# Swaps in a minibinder against an XRE family regulator

The target is an XRE family transcriptional regulator from Tahibacter amnicola.

Target sequence: MPNNDTLGSLITTARKAKGLSQKELAERVALSPQYLNDIEHDRRMPSSPEFVTQVARVLSLDADYLSFLADTWPDSLRRQIKSADDFTRLVTAFRRKQSGS

Starting minibinder: SERRRRAFFRFFLRQLARFLSERLDEREVEEIRRKAKSPEEYLEELVKAAARSGGFKDPSEAERLLRVLKEAYAAQ

Co-folded model of the target and the binder:
């Protein structure tokens, strides 16, 4: 049970569990194998929000968690944020959910 | 868990700072960064700057956000 996942380590583990090589995963998500290798070794962070969506889909990973590790908003939340007011609503709701479980 | 909760909150704070700094005047952001004595003060000053520049449709939302941030920092 991993307790200190990084983006790279999670992707590596999930890819191997699916029996995919880096080249095969890169082809499925339209990335170069070198770019994927850099991300898996934590040398680089993705610059495109599409990376998270596509990798999560192919590897059957939780897209929200993958977004968190990639230091970016999940697509569903990003589309809801249009002004600073949205952050006030989100932080209030986020804190209540975390405490209320 | 509490560790997961704190990690999500820190993530939220980084995203908020990024959102605000990208939409404010670059010179103003640089001045805030230079004068801030802590990451917490930096973020609070960004929120205040956004409130002054029309980044909040409802000014009370800026006040609520500042209150939540101060409470969260005090809980650390």

All structures here are computed, as is every verdict on whether a swap strengthens, weakens or maintains binding; nothing is measured.

Mutant 1. What follows from swapping phenylalanine 9 to tyrosine and arginine 18 to phenylalanine in the binder's first helix? Result: The pair is predicted to be damaging, so the starting design stays. Neither design has a reliable placement on the target, which leaves no contacts to explain the difference.

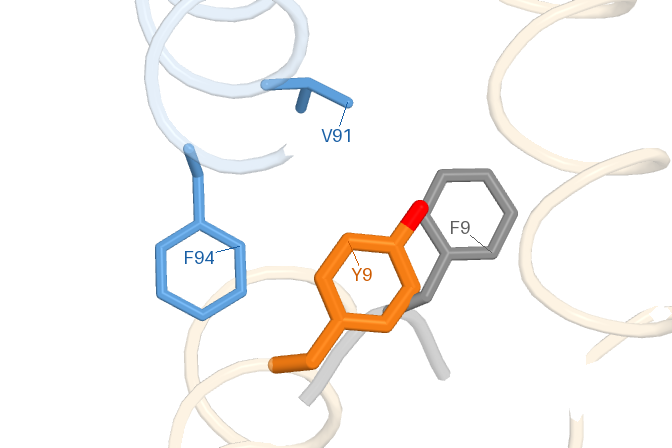
Phenylalanine 9 to tyrosine with target Val91 and Phe94; close-ups show the old side chain in gray, the new in orange and target residues in blue. Dashes in these pictures mark polar contacts in a single prediction; the text goes by what most predictions agree on, which may be fewer bonds.

Mutant 2. What if phenylalanine 9 to tyrosine comes with phenylalanine 12 to isoleucine instead? Result: This mutant is expected to be a stronger binder and becomes the best design so far. A defined pose emerges, with Tyr9 against the target's Val91 and Phe94, and Ile12 against its Leu90 and Phe94. A ring and a branched hydrocarbon plausibly suit this nonpolar patch, though neither swap can be credited alone.

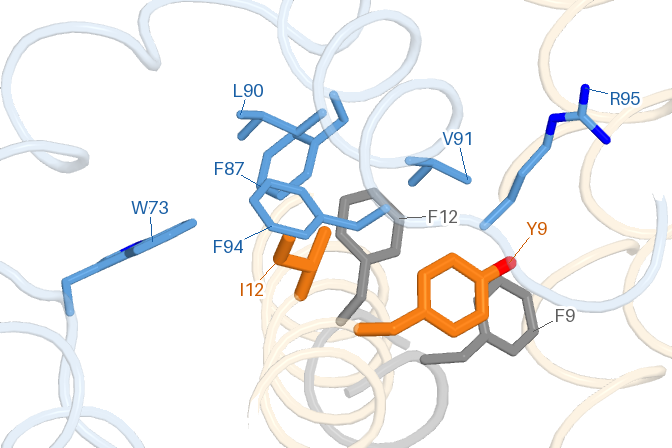
Phenylalanine 12 to isoleucine and phenylalanine 9 to tyrosine, with target Trp73, Phe87, Leu90, Val91, Phe94 and Arg95.

Mutant 3. With both swaps carried forward, how does leucine 20 to asparagine in helix 1 fare? Result: It is predicted to be severely damaging. Leu20 only grazes the target's Ala84, yet the pose becomes uncertain without it. So light a contact hardly explains the loss; the leucine may support the binder's own fold.

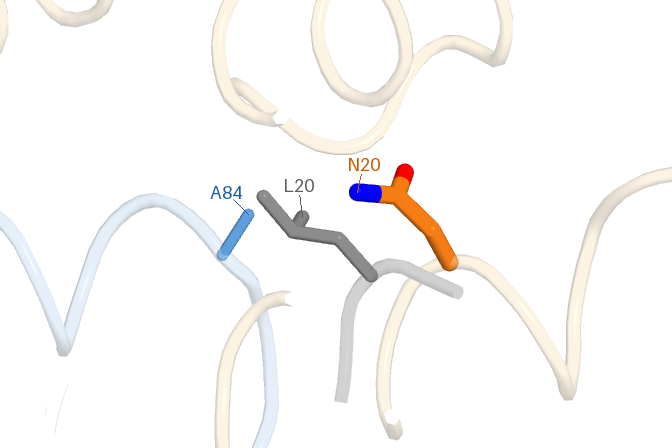
Leucine 20 to asparagine, overlaid on the earlier pose, with target Ala84.

Mutant 4. What does arginine 5 to threonine do in helix 1? Result: A weaker binder is expected. Arg5 brushes the target's Phe94, whereas the mutant has no dependable pose. Threonine is shorter and less suited to helices, and either property could matter.

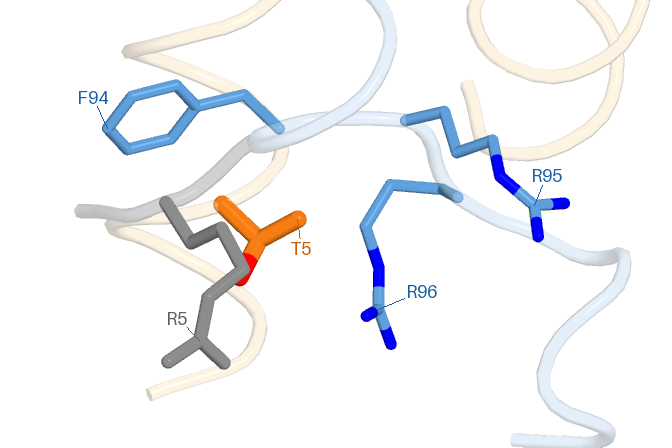
Arginine 5 to threonine, overlaid on the earlier pose, with target Phe94, Arg95 and Arg96.

Mutant 5. How does the design respond to serine 60 to alanine in helix 4? Result: The swap is predicted to be damaging. Ser60 has no consistent contact with the target, so the interface does not explain why the mutant's placement becomes unreliable.

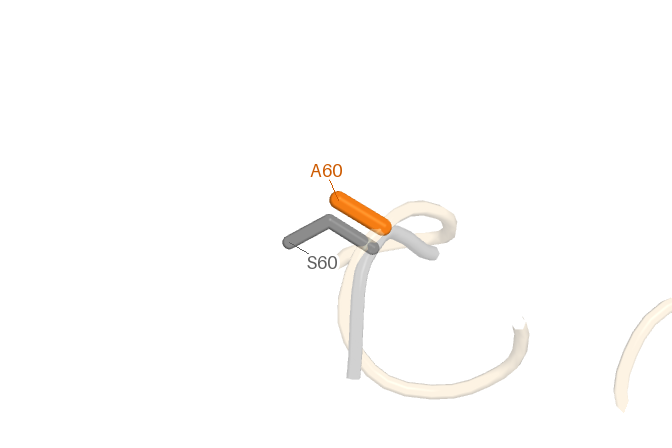
Serine 60 to alanine, overlaid on the earlier pose, with no target residue near enough to draw.

Mutant 6. What about glutamate 2 to glutamine, at the start of helix 1? Result: This mutant is expected to be a weaker binder. Its pose is uncertain, although Glu2 has no lasting target contact to lose. Negative charge often stabilizes the start of a helix, which is one possible reason.

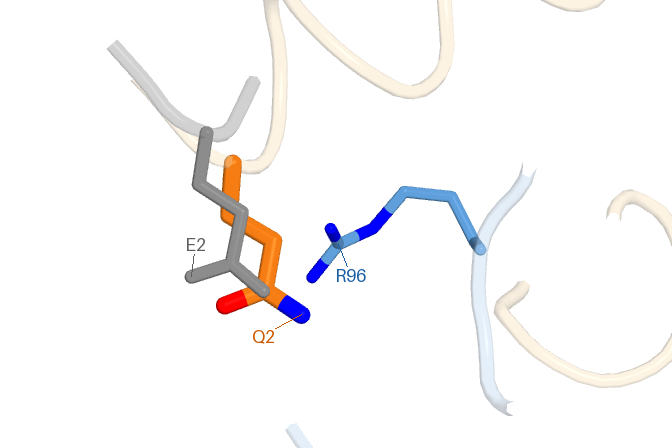
Glutamate 2 to glutamine, overlaid on the earlier pose, with target Arg96.

Mutant 7. What is the effect of tyrosine 9 to glutamine? Result: It is predicted to be damaging. Tyr9 rests on the target's Val91 and Phe94, while Gln9 yields no clear pose. A flexible polar amide probably covers these nonpolar residues less well than a ring.

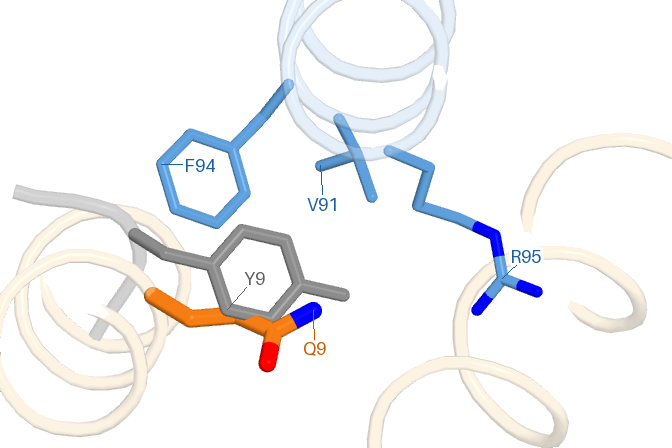
Tyrosine 9 to glutamine, with target Val91, Phe94 and Arg95.

Mutant 8. How do leucine 16 to valine in helix 1 and phenylalanine 56 to alanine in a loop fare together? Result: The mutant is expected to be a much weaker binder. Leu16 lies against the target's Phe87, and Phe56 against its Ala84 and Asp85. Both swaps remove nonpolar bulk, and the pose becomes doubtful, but their effects cannot be separated.

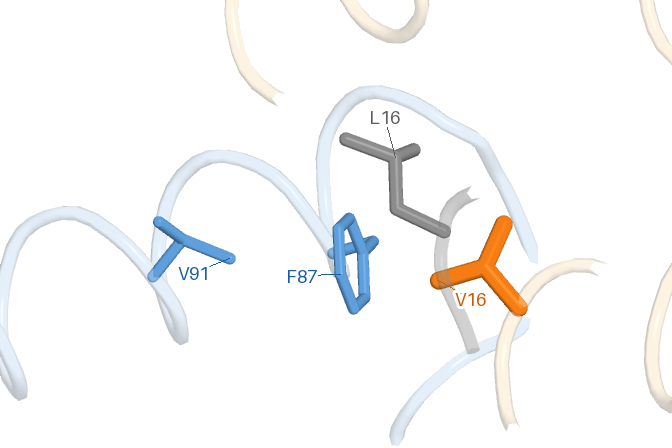
Leucine 16 to valine, with target Phe87 and Val91.

Mutant 9. What comes of phenylalanine 8 to alanine with arginine 14 to histidine, both in helix 1? Result: The combination is predicted to be highly damaging. Phe8 meets the target's Phe68 and Phe94, and Arg14 forms a salt bridge with its Asp71. Alanine lacks the ring, and histidine is shorter than arginine and mostly uncharged, so either could account for the loss of a settled pose.

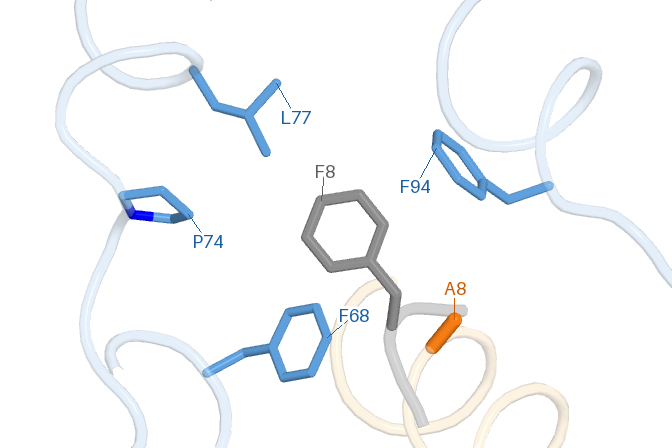
Phenylalanine 8 to alanine, overlaid on the earlier pose, with target Phe68, Pro74, Leu77 and Phe94.

Mutant 10. Where does glutamate 71 to tyrosine in helix 4 lead? Result: A far weaker binder is expected. The binder's Glu71 just reaches the target's Arg95, and the mutant cannot be placed reliably. Despite the light contact, negative charge may be valuable beside this basic stretch of the target.

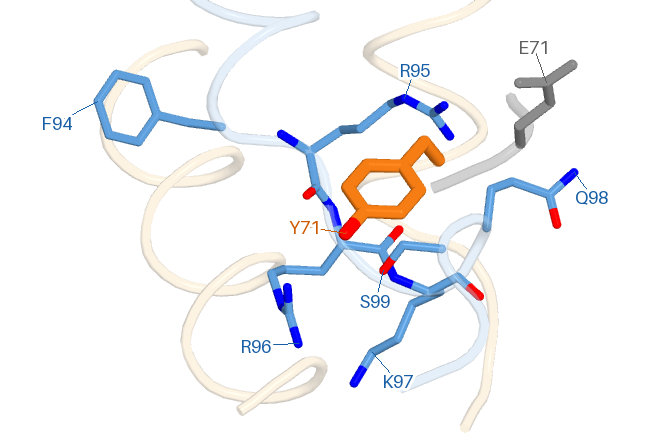
Glutamate 71 to tyrosine, overlaid on the earlier pose, with target Phe94 through Ser99.

Mutant 11. How does leucine 20 to aspartate compare with the best design so far? Result: It is predicted to be severely damaging. As with asparagine, a faint contact with the target's Ala84 gives way to an uncertain pose. Neutral and charged polar replacements both do badly, suggesting a need for leucine's nonpolar bulk or its preference for helices.

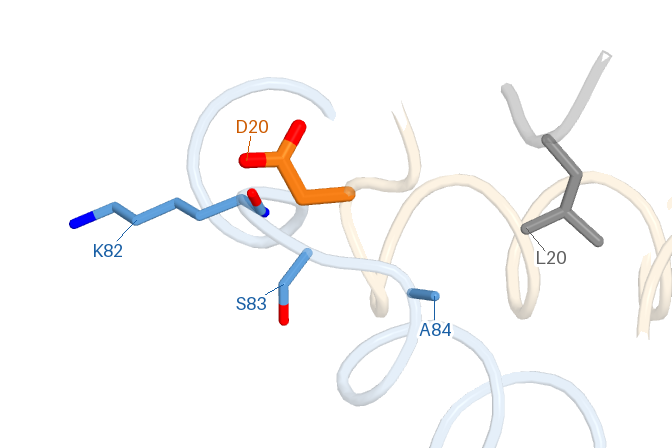
Leucine 20 to aspartate, overlaid on the earlier pose, with target Lys82, Ser83 and Ala84.

Mutant 12. What happens with phenylalanine 11 to methionine in helix 1? Result: The mutant is expected to be a much weaker binder. Phe11 nestles among the target's Phe68, Asp71, Thr72, Trp73 and Pro74, whereas Met11 gives no trustworthy pose. Methionine is also nonpolar, so the site seems to depend on the phenyl ring's flat, rigid shape.

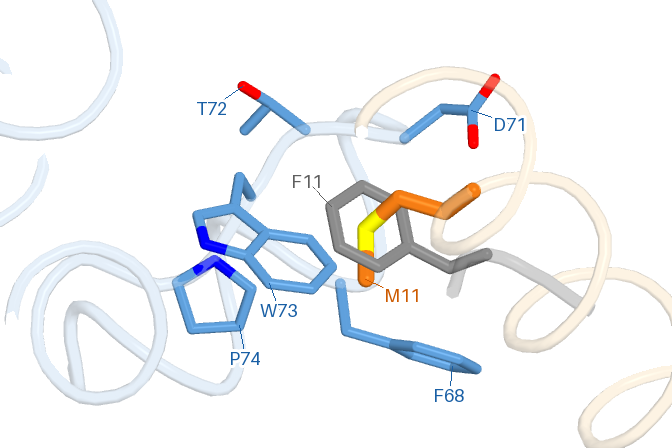
Phenylalanine 11 to methionine, with target Phe68 and Asp71 through Pro74.

Mutant 13. What does isoleucine 12 to leucine do? Result: This swap is predicted to be damaging. Ile12 sits against the target's Leu90 and Phe94, but its isomer leaves the placement unresolved. Since their sizes match, the position of the branch probably matters.

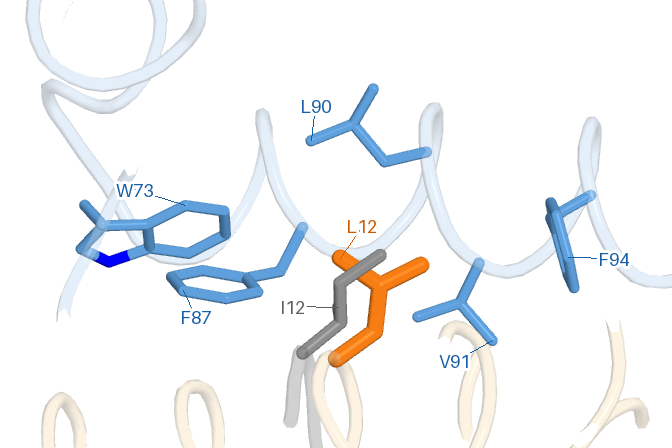
Isoleucine 12 to leucine, with target Trp73, Phe87, Leu90, Val91 and Phe94.

Mutant 14. How does phenylalanine 8 to glycine fare alone? Result: It is predicted to be very damaging. The ring that meets the target's Phe68 and Phe94 is gone, and so is any firm pose. This points to Phe8 itself as important, although glycine may also loosen the helix.

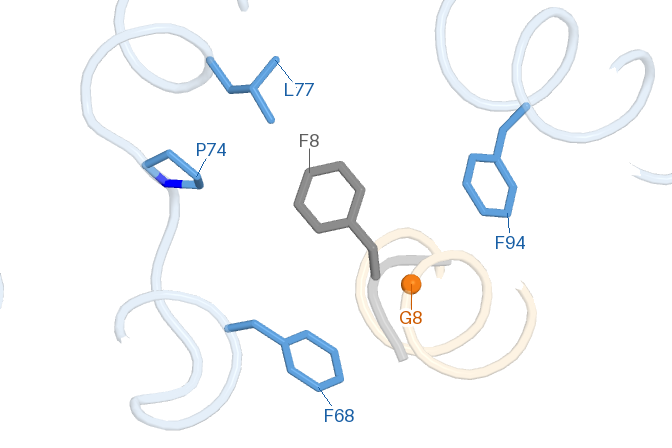
Phenylalanine 8 to glycine, with target Phe68, Pro74, Leu77 and Phe94.

Mutant 15. What about glutamine 15 to threonine in helix 1? Result: A considerably weaker binder is expected. Gln15 lies along the target's Trp73 and Phe87, while the mutant has no secure placement. Short, branched threonine probably cannot reach those rings in the same way.

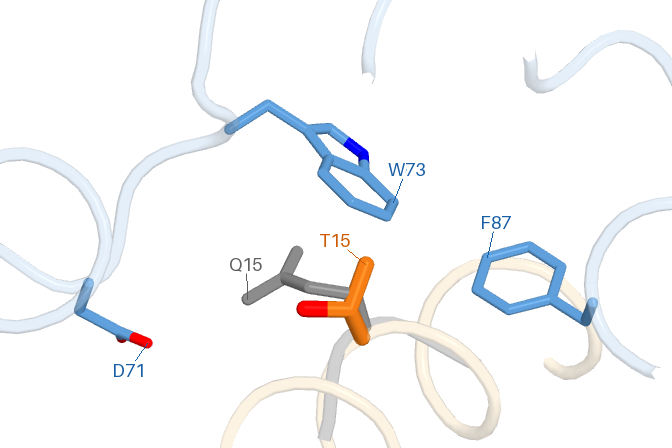
Glutamine 15 to threonine, overlaid on the earlier pose, with target Asp71, Trp73 and Phe87.

Mutant 16. What follows from phenylalanine 11 to tyrosine with leucine 13 to tryptophan in helix 1? Result: The pair is predicted to be damaging. Phe11 occupies the site between the target's Phe68 and Pro74, and Leu13 touches its Val91. The mutant's pose is unclear; the added hydroxyl or the bulky indole might crowd the interface, but neither is tested alone.

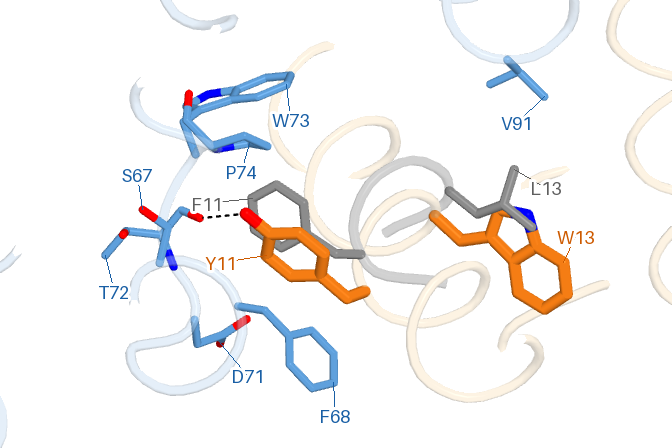
Phenylalanine 11 to tyrosine and leucine 13 to tryptophan, with target Ser67, Phe68, Asp71 through Pro74, and Val91.

Mutant 17. What is the effect of arginine 4 to tyrosine in helix 1? Result: This mutant is expected to be a much stronger binder and becomes the best design so far. Arg4 forms a salt bridge with the target's Asp62 and leans on its Tyr65. Tyr4 gives up the bridge but contacts the target's Asp64, Tyr65, Phe68 and Phe94, an aromatic cluster that seems to suit a ring better than a charge. Elsewhere, the binder's Arg6 and Gln15 gain hydrogen bonds to the target's Asn4 and Trp73 respectively, and Phe8 now reaches the target's Val91.

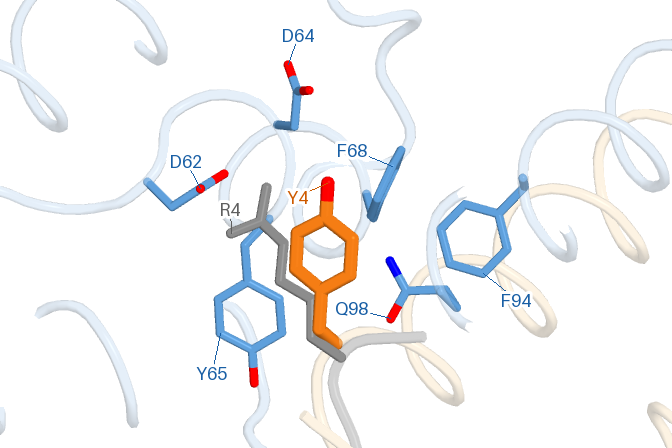
Arginine 4 to tyrosine, with target Asp62, Asp64, Tyr65, Phe68, Phe94 and Gln98.

Mutant 18. With Tyr4 carried forward, how do phenylalanine 8 to valine and leucine 16 to methionine fare? Result: Together they are predicted to be severely damaging. Phe8 contacts the target's Phe68, Val91 and Phe94, and Leu16 its Phe87, but the mutant has no convincing pose. Every mutant that shrinks position 8 does badly, which suggests the ring is missed, though Met16 may contribute here.

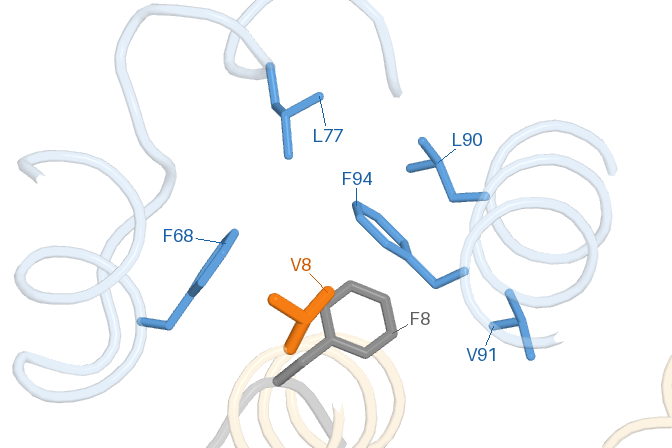
Phenylalanine 8 to valine, with target Phe68, Leu77, Leu90, Val91 and Phe94.

Mutant 19. What does glutamate 61 to glutamine do in helix 4? Result: The swap is predicted to be advantageous and is kept. Glu61 lies against the target's Asp85, bringing like charges together. Gln61 keeps that contact and adds a hydrogen bond to Asp85, probably turning repulsion into attraction. The binder's Leu65 also gains contact with the target's Ala84.

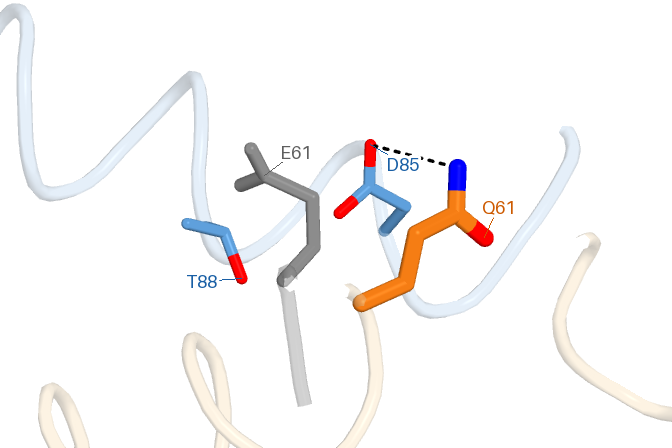
Glutamate 61 to glutamine, with target Asp85 and Thr88.

Mutant 19 is the best design overall. It carries Tyr4, Tyr9, Ile12 and Gln61, has a confidently modelled interface, and is expected to be a far stronger binder than the starting design.

Final sequence: SERYRRAFYRFILRQLARFLSERLDEREVEEIRRKAKSPEEYLEELVKAAARSGGFKDPSQAERLLRVLKEAYAAQ

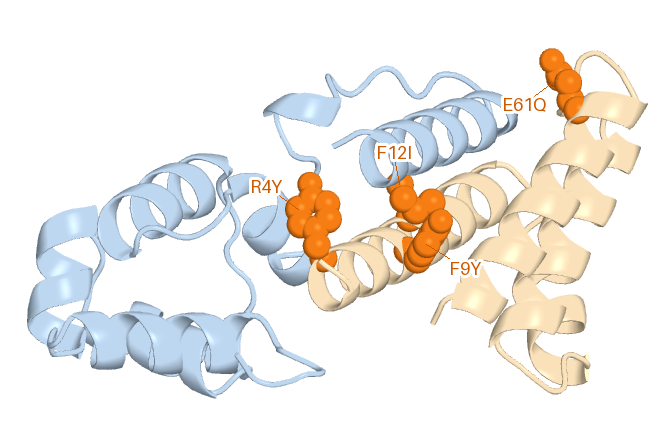
The final complex, with the target pale blue, the binder pale orange and side chains that differ from the start as orange spheres.

What does this target want from a binder? The predictions favor an aromatic face on the binder's first helix: Tyr4 against the target's Tyr65, Phe68 and Phe94; Phe8 against its Phe68, Val91 and Phe94; and Phe11 between its Phe68 and Pro74. Further along, Ile12 meets the target's Trp73 in the final model, while Leu16 and the untested Phe19 cover its Phe87. Tyrosine is favored over glutamine at binder position 9, although Tyr9 has no steady contact in the final model.

Around this core, the predictions favor complementary polar groups. The binder's Gln15 hydrogen-bonds to the target's Asp71 and Trp73, and its Arg14 and Arg18 pair with that same aspartate. On helix 4, neutral Gln61 and positive Arg64 face the target's Asp85, while Glu71 pairs with the target's Arg95.

The predictions disfavor losing the rings at binder positions 8 and 11, shortening Gln15, putting leucine at 12, making position 20 polar, replacing Glu71 with tyrosine, or setting a negative charge against the target's Asp85. They also warn that residues with little or no target contact, such as the binder's Glu2, Arg5 and Ser60, are not necessarily free to change.